The target is DUF924 domain-containing protein, from Alphaproteobacteria; the sequence shown may be one domain of it.

Target: MLDHPWLVEPDTALALVILLDQAPRNVWRGSNAAFRLDPLAREAAMSMLEAGFDWALPKDRRAFVYLPFSHSEDLEDQALAVLMCEERLGPDSDNTRHARAHMDVIARFGRFPHRNAVLGRTPRPAEQRYLEEGGYAPGSKRPAKTTQGQS

Starting binder: PSSNRALQTLLAAVAREIGDLMFSEESNEERKERLIRALERLKEEDPENRPFIEYLIEQVRSAKDFNEVLLIFIEVFIAYYER

In silico complex, binder last:
């Protein structure tokens, strides 16, 4: 279990979440290393939720607390991300639209098909058709108001 | 308590500075200078970790942009938490 001194205050806890979830996606783009720290990012984010620390942050920073759950291939984590974005950022926000799009992918395939190559996973036929038909992929031209690394 | 407690306290203080810098619109060089100044202050307050803090200052000075600063601290987190 993550027991980290950065988790005792909202600002340092947020910095830890960003360091674990966002920074790896920037520095290791195109590598499985980008996802290595995701479980720790979710533990840090969960600790923030349990402490109510997301409420101490303005909405543009608050959104980062929920991204580790949107980046999870676990449907329960996806549902949590959508619920938090809807309730705490607004049901019509860009963050909520992106969280729902992530959840739809996990509900449909149980994983992010766009990660298959970098994770060495054999694509399923339905996943390959989805990608060939222009399915959701990070870094598309659709703008996001929050920083999103690769899912 | 472990031998890591003083180091973890140091890293928490550094995390607060990094968190502030993540949302700054300042240039890479301005953000590096602010982080170095914070590290210099922490160095004066923490003689036990002085060599490590001096190492961090040198690494931040050499970093070309803020992503390289973030990489430094990702690696610090991994090195100390996985032990």

Structures and binding effects here are all computed predictions; no experimental measurements stand behind them.

The F73->E, F77->E, E82->I variant should bind the target far less tightly than the baseline, meaning the best design so far, which here is the starting binder. F73 and F77 sit on the binder's helix 4. In the baseline, F73 rests on target L19, while F77 reaches H4, L16, L20 and L40; E82, in the closing loop, has no steady partner. The variant has no reliable modelled pose, so its new contacts cannot be described. A likely reason is that glutamate brings negative charge to a largely greasy surface. The baseline is unchanged.

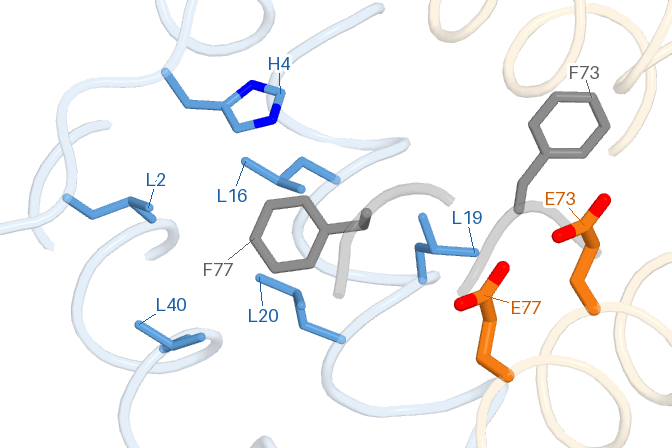
F73->E and F77->E laid onto the earlier design's pose, with the old side chains in gray, the new ones in orange and target residues including L16, L19, L20 and L40 in blue. Here and below, any dashes link polar atoms that lie close in one sampled model; the discussion ignores those that don't recur across predictions.

Incorporating I74->S is predicted to reduce affinity sharply. I74 lies on binder helix 4, where it covers target L19, A23, P24 and W28. Serine is smaller and more polar, so it probably leaves much of this nonpolar patch uncovered. The pose is again too uncertain to show what the serine touches. The baseline stays as it was, and because this swap is made alone, the predicted loss belongs to position 74.

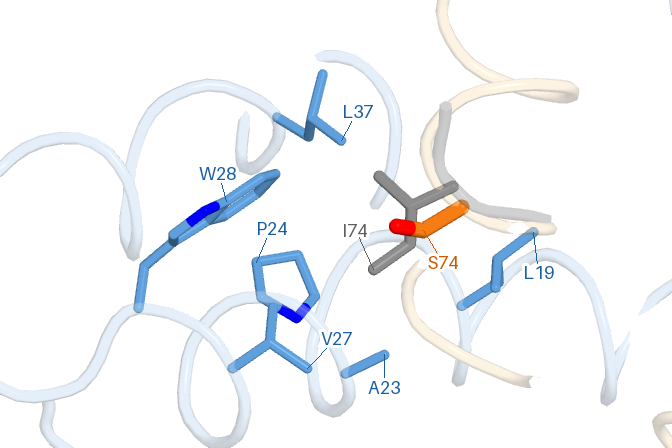
I74->S laid onto the earlier design's pose, beside target L19, A23, P24 and W28.

After R16->V and I74->F, the binder is expected to show a loss in affinity relative to the baseline. R16, on helix 1, forms a salt bridge with target E9 and lies against T12; I74 covers the L19, A23, P24 and W28 patch. Valine cannot carry the charge that pairs with E9, which may contribute. Phenylalanine keeps position 74 nonpolar but is bulkier. With no dependable pose, the two effects cannot be separated, and neither swap is kept.

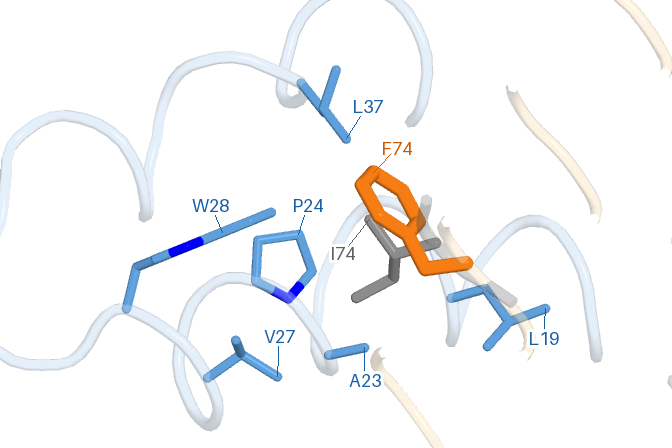
I74->F on binder helix 4, near target L19, A23, P24 and W28.

The L70->F variant should bind the target less tightly than the baseline. L70 is on helix 4, where its side chain meets target A23. Phenylalanine is also nonpolar, so loss of greasy character is not the issue; its larger ring may simply be too big for this spot. That remains an inference, since the modelled pose is not trustworthy. Leucine stays at position 70.

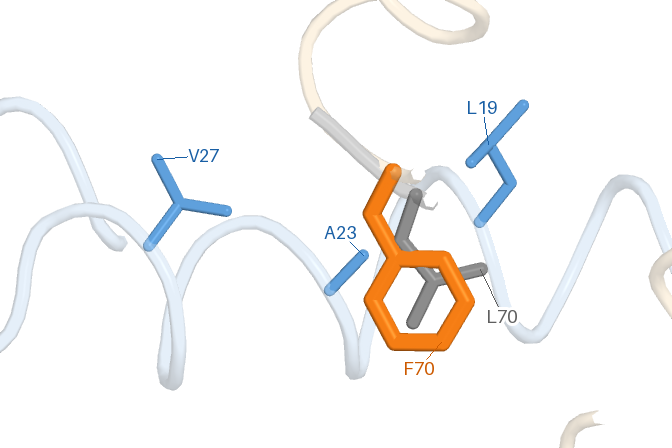
L70->F on binder helix 4, with target L19, A23 and V27.

Incorporating Q8->D is predicted to leave affinity about the same. Position 8 is on helix 1, and both the old glutamine and the new aspartate lie against target P5. The shared contact fits the near-parity: proline offers no charge for aspartate to pair with. The swap is not carried forward, and Q8 remains in the baseline.

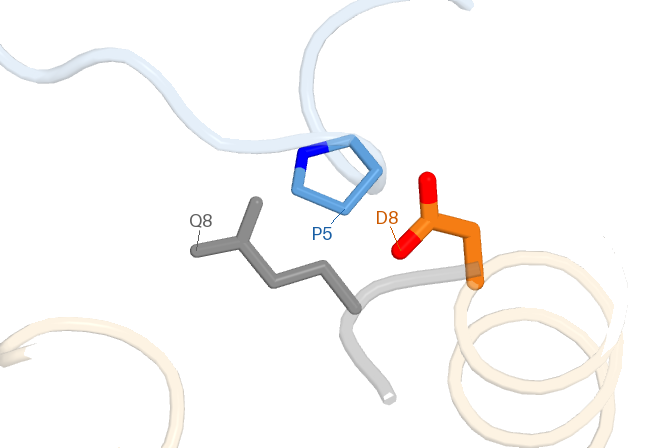
Q8->D on binder helix 1, beside target P5.

After R16->L, F77->L and Y81->V, the binder is expected to show a loss in affinity relative to the baseline. R16 pairs with target E9, F77 covers H4, L16, L20 and L40, and Y81, in the loop after helix 4, touches L2 and H4. The swaps remove one charge and two aromatic rings, any of which may matter. No confident arrangement emerges for the variant, so the loss cannot be assigned to one position. All three original residues stay.

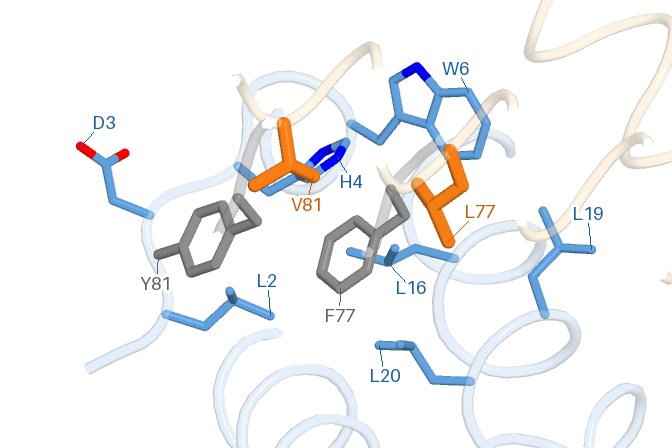
F77->L and Y81->V near target L2, H4, L16 and L20.

The I78->V variant should bind the target about as well as the baseline. I78, on helix 4, touches target L37, and the slightly smaller valine has no steady contact there. Elsewhere, F77 gives up H4, L16 and L20 but gains W6, while R16 gains a salt bridge with D11. These shifts may offset one another, although the contacts alone do not prove it. The baseline keeps I78.

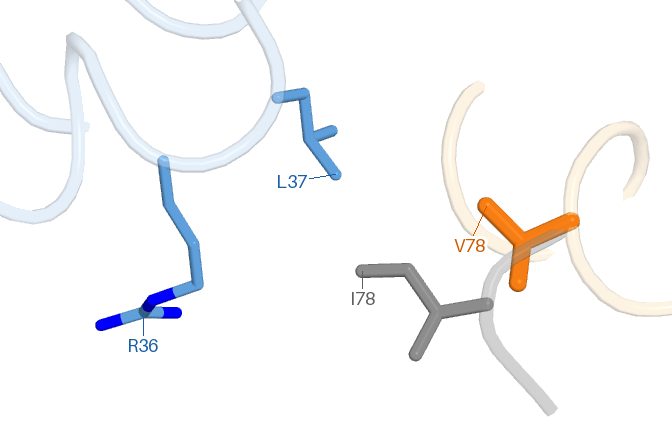
I78->V on binder helix 4, with target R36 and L37.

Incorporating L11->V and E82->Y is predicted not to alter affinity appreciably. L11, on helix 1, lies against target W6 and also makes a hydrogen bond to it through the binder's backbone. V11 keeps the side-chain contact but not the hydrogen bond. In the closing loop, Y82 only grazes L40, where E82 had no steady contact. R16 also gains a salt bridge with D11. The retained nonpolar contact with W6 may help explain the parity. Neither swap is adopted.

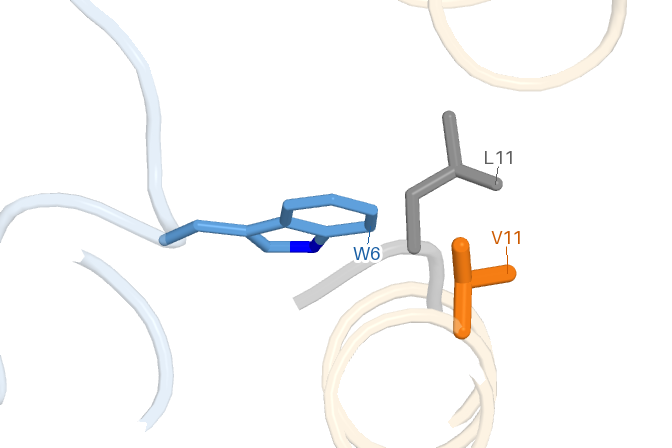
L11->V on binder helix 1, beside target W6.

After Q8->R, M22->F and Y80->L, the binder is expected to show a large gain in affinity over the baseline. On helix 1, R8 still lies against target P5, as Q8 did. M22 touches only I18, whereas F22 reaches I18, Q22 and F64. Position 80, on helix 4, has no steady target contact before or after. The broader reach of the aromatic ring at 22 is a plausible contributor, but the three swaps arrive together and cannot be credited separately. This variant becomes the baseline.

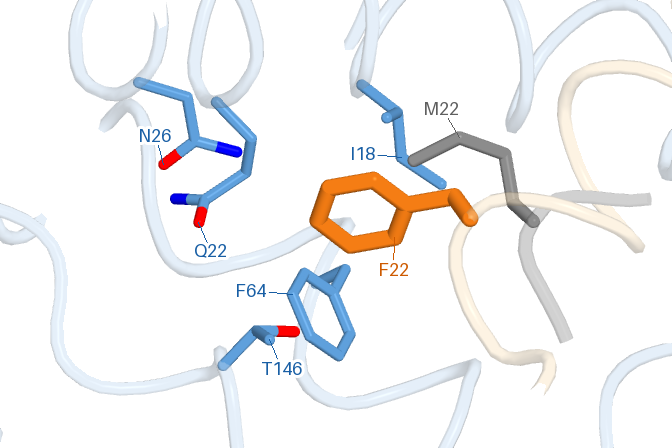
M22->F on binder helix 1, among target I18, Q22, N26 and F64.

The R8->N variant should bind the target far more tightly than the baseline. R8 touches target P5; N8 touches both H4 and P5, and the binder's backbone at this position gains a hydrogen bond to W6. The neighboring T9 also comes to rest on P5. Asparagine is shorter than arginine and uncharged, which may suit this edge better. The swap is made alone, so the predicted gain belongs to the change from arginine to asparagine, and N8 joins the baseline.

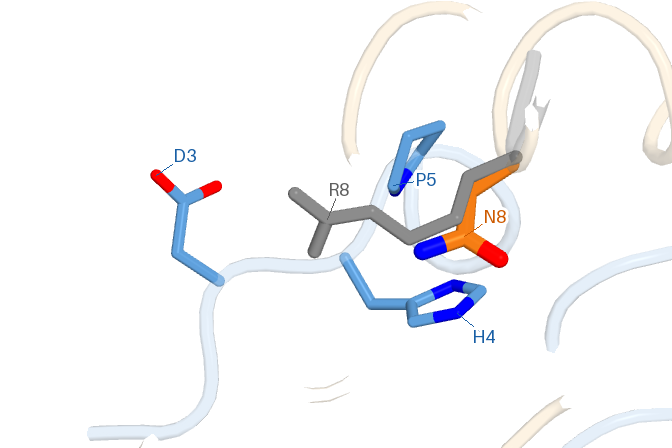
R8->N on binder helix 1, near target D3, H4 and P5.

Incorporating I18->T and E25->D is predicted to boost affinity. I18, on helix 1, only brushes target W6, and T18 has no steady contact. E25, in the loop after helix 1, has a salt bridge with K145 that D25 lacks. Meanwhile R16 shifts away from D11 and rests against E9, and N67 on helix 4 settles against N26. The contacts do not clearly explain the gain, particularly with one salt bridge lost. Both swaps enter the baseline together.

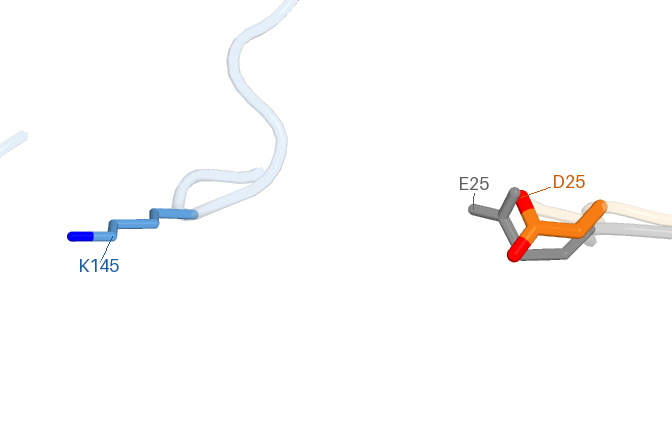
E25->D in the binder's loop, near target K145.

After N8->M and F23->M, the binder is expected to show a large loss in affinity relative to the baseline. M8 keeps the contacts with target H4 and P5 and the backbone hydrogen bond to W6. M23, on helix 1, still touches I18, R61 and F64, as F23 did. D20 gains a salt bridge with R61, but R5 leaves P5, N67 leaves N26 and L71 leaves V27. Losing the aromatic ring at 23 may matter, though position 8 changes too. The baseline holds.

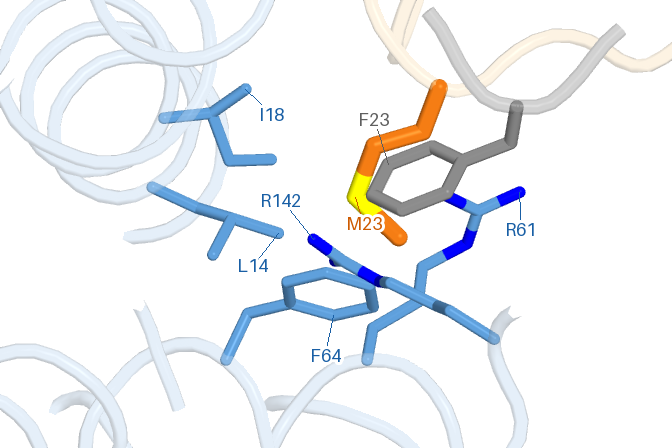
F23->M on binder helix 1, beside target I18, R61 and F64.

The R16->K, F23->L variant should bind the target far less tightly than the baseline. R16 rests on target E9 and T12 and has a salt bridge with E9; K16 touches D11 and T12 instead, without that salt bridge. L23 keeps F23's partners, I18, R61 and F64. D20 pairs with R61 and F22 reaches N26, while T9 loses P5. Loss of the E9 pairing and of the aromatic ring could both contribute. Neither swap is kept.

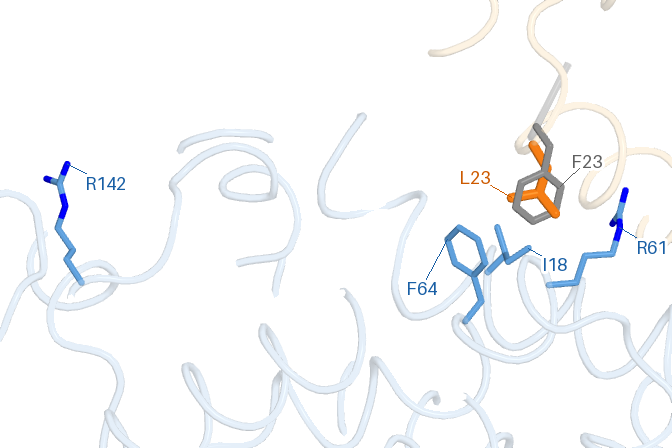
F23->L on binder helix 1, with target I18, R61 and F64.

Incorporating F23->L, A38->F and K43->R is predicted to reduce affinity sharply. L23 again touches target I18, R61 and F64. Positions 38 and 43, on helix 2, have no steady target contact in either design. R5 loses its salt bridge with D3 and its contact with P5, and N8 leaves H4; D20 gains R61, F77 gains W6 and Y81 gains H4. Leucine's lack of an aromatic ring is one possible reason, but the helix 2 swaps could also act indirectly. The baseline is retained.

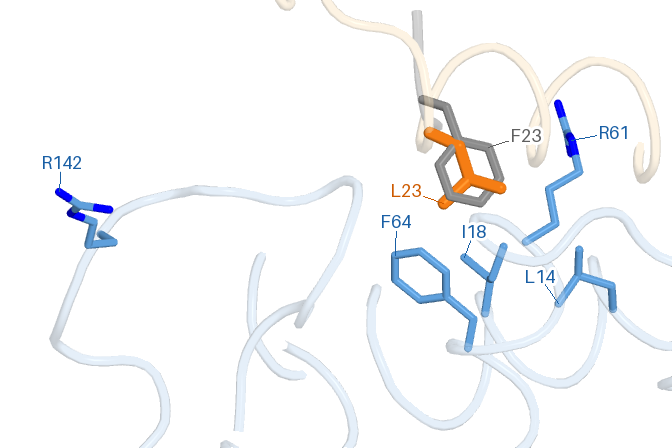
F23->L on binder helix 1, with target L14, I18, R61 and F64.

After F23->L, E48->R and Y81->L, the binder is expected to show a large loss in affinity relative to the baseline. F23 covers target I18, R61 and F64, and Y81 now lies against L2 and L40; E48, in a loop, has no steady target contact. Two aromatic rings disappear from the interface, which may weaken it. The new pose is too unsure to trace further, and the swaps are set aside.

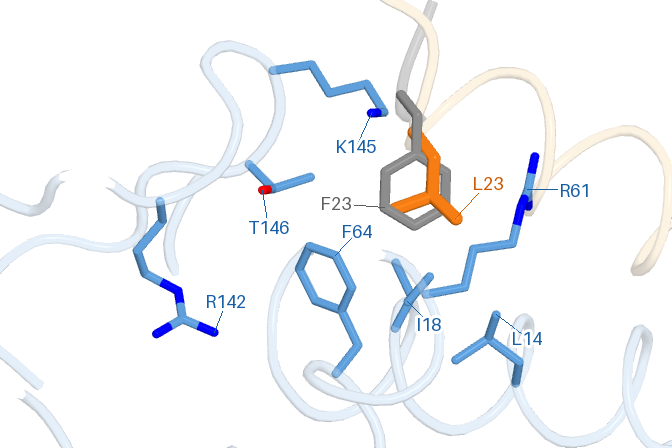
F23->L on binder helix 1, in the region of target I18, R61, F64 and K145.

The L11->Y, A15->Q, F77->Y variant should bind the target far less tightly than the baseline. L11 and A15, on helix 1, both lie against target W6, while F77 covers H4, L16, L20 and L40. Every replacement adds polarity, and those at 11 and 15 also add bulk, which may disturb these contacts. Without a reliable pose, no single swap can be blamed. The baseline does not change.

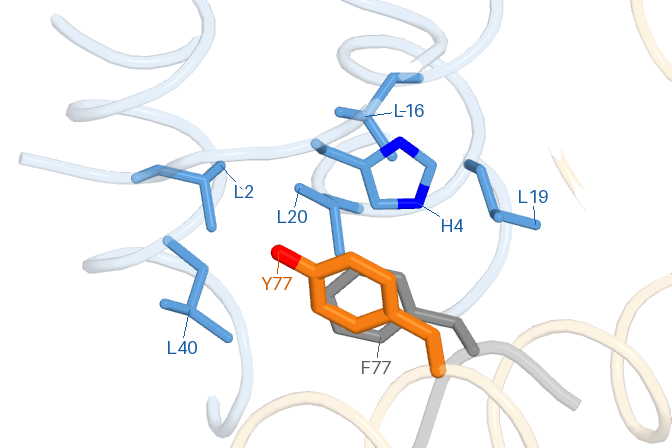
F77->Y on binder helix 4, facing target H4, L16, L20 and L40.

Incorporating F22->L is predicted to reduce affinity sharply. F22 touches target I18 and Q22; L22 keeps Q22, gains N26 and loses I18. R5 also loses D3 and P5, and N8 loses H4, while new contacts link A12 to T12, R16 to D11 and D20 to R61. Leucine is nonpolar but has no aromatic ring, a likely part of the cost. This swap stands alone, so the loss belongs to position 22, and F22 stays.

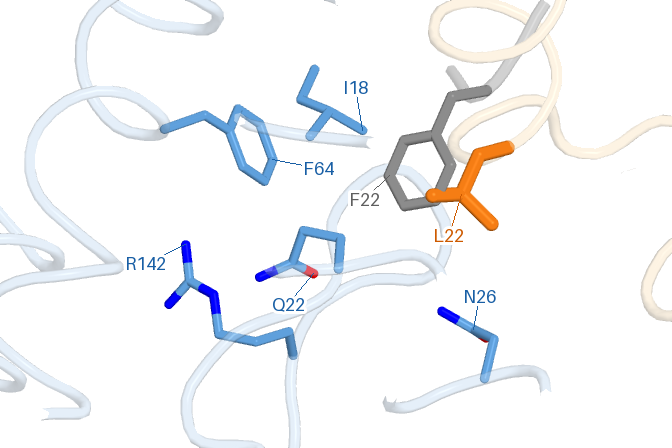
F22->L on binder helix 1, near target I18, Q22, N26 and F64.

The best design overall is therefore the one carrying N8, T18, F22, D25 and L80, predicted to bind far more tightly than the starting binder.

Final binder: PSSNRALNTLLAAVARETGDLFFSDESNEERKERLIRALERLKEEDPENRPFIEYLIEQVRSAKDFNEVLLIFIEVFIALYER

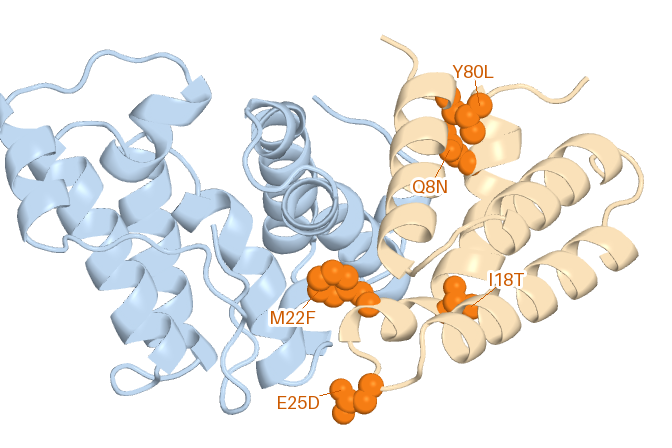
The whole final complex, with the target in pale blue, the binder in pale orange and the side chains that differ from the start as orange spheres.

The predictions favor a binder that lays two helices over a mainly nonpolar surface. On helix 4, position 74 wants a nonpolar side chain against L19, A23, P24, V27 and W28: serine alone is costly, and phenylalanine fares worse alongside another swap. Leucine suits position 70 beside A23 better than phenylalanine. F77 is the favored residue over H4, L16, L20 and L40, although its glutamate, leucine and tyrosine replacements are all tested in company.

On helix 1, phenylalanine at 22 has the clearest support, next to I18 and Q22. Phenylalanine at 23 also looks valuable beside I18, R61 and F64, but its replacements never appear alone. Asparagine at 8 is favored over arginine near H4 and P5. Arginine at 16 can pair with E9, and its replacements accompany losses, always with other swaps. Position 11 tolerates valine against W6 in a paired change, and position 78 tolerates valine near L37.

The patterns to avoid are acidic or small polar groups on the greasy helix 4 face, and extra bulk at position 70. Nor should a new salt bridge be taken as proof of improvement: D20 pairs with R61 in several variants that are predicted to bind far less tightly.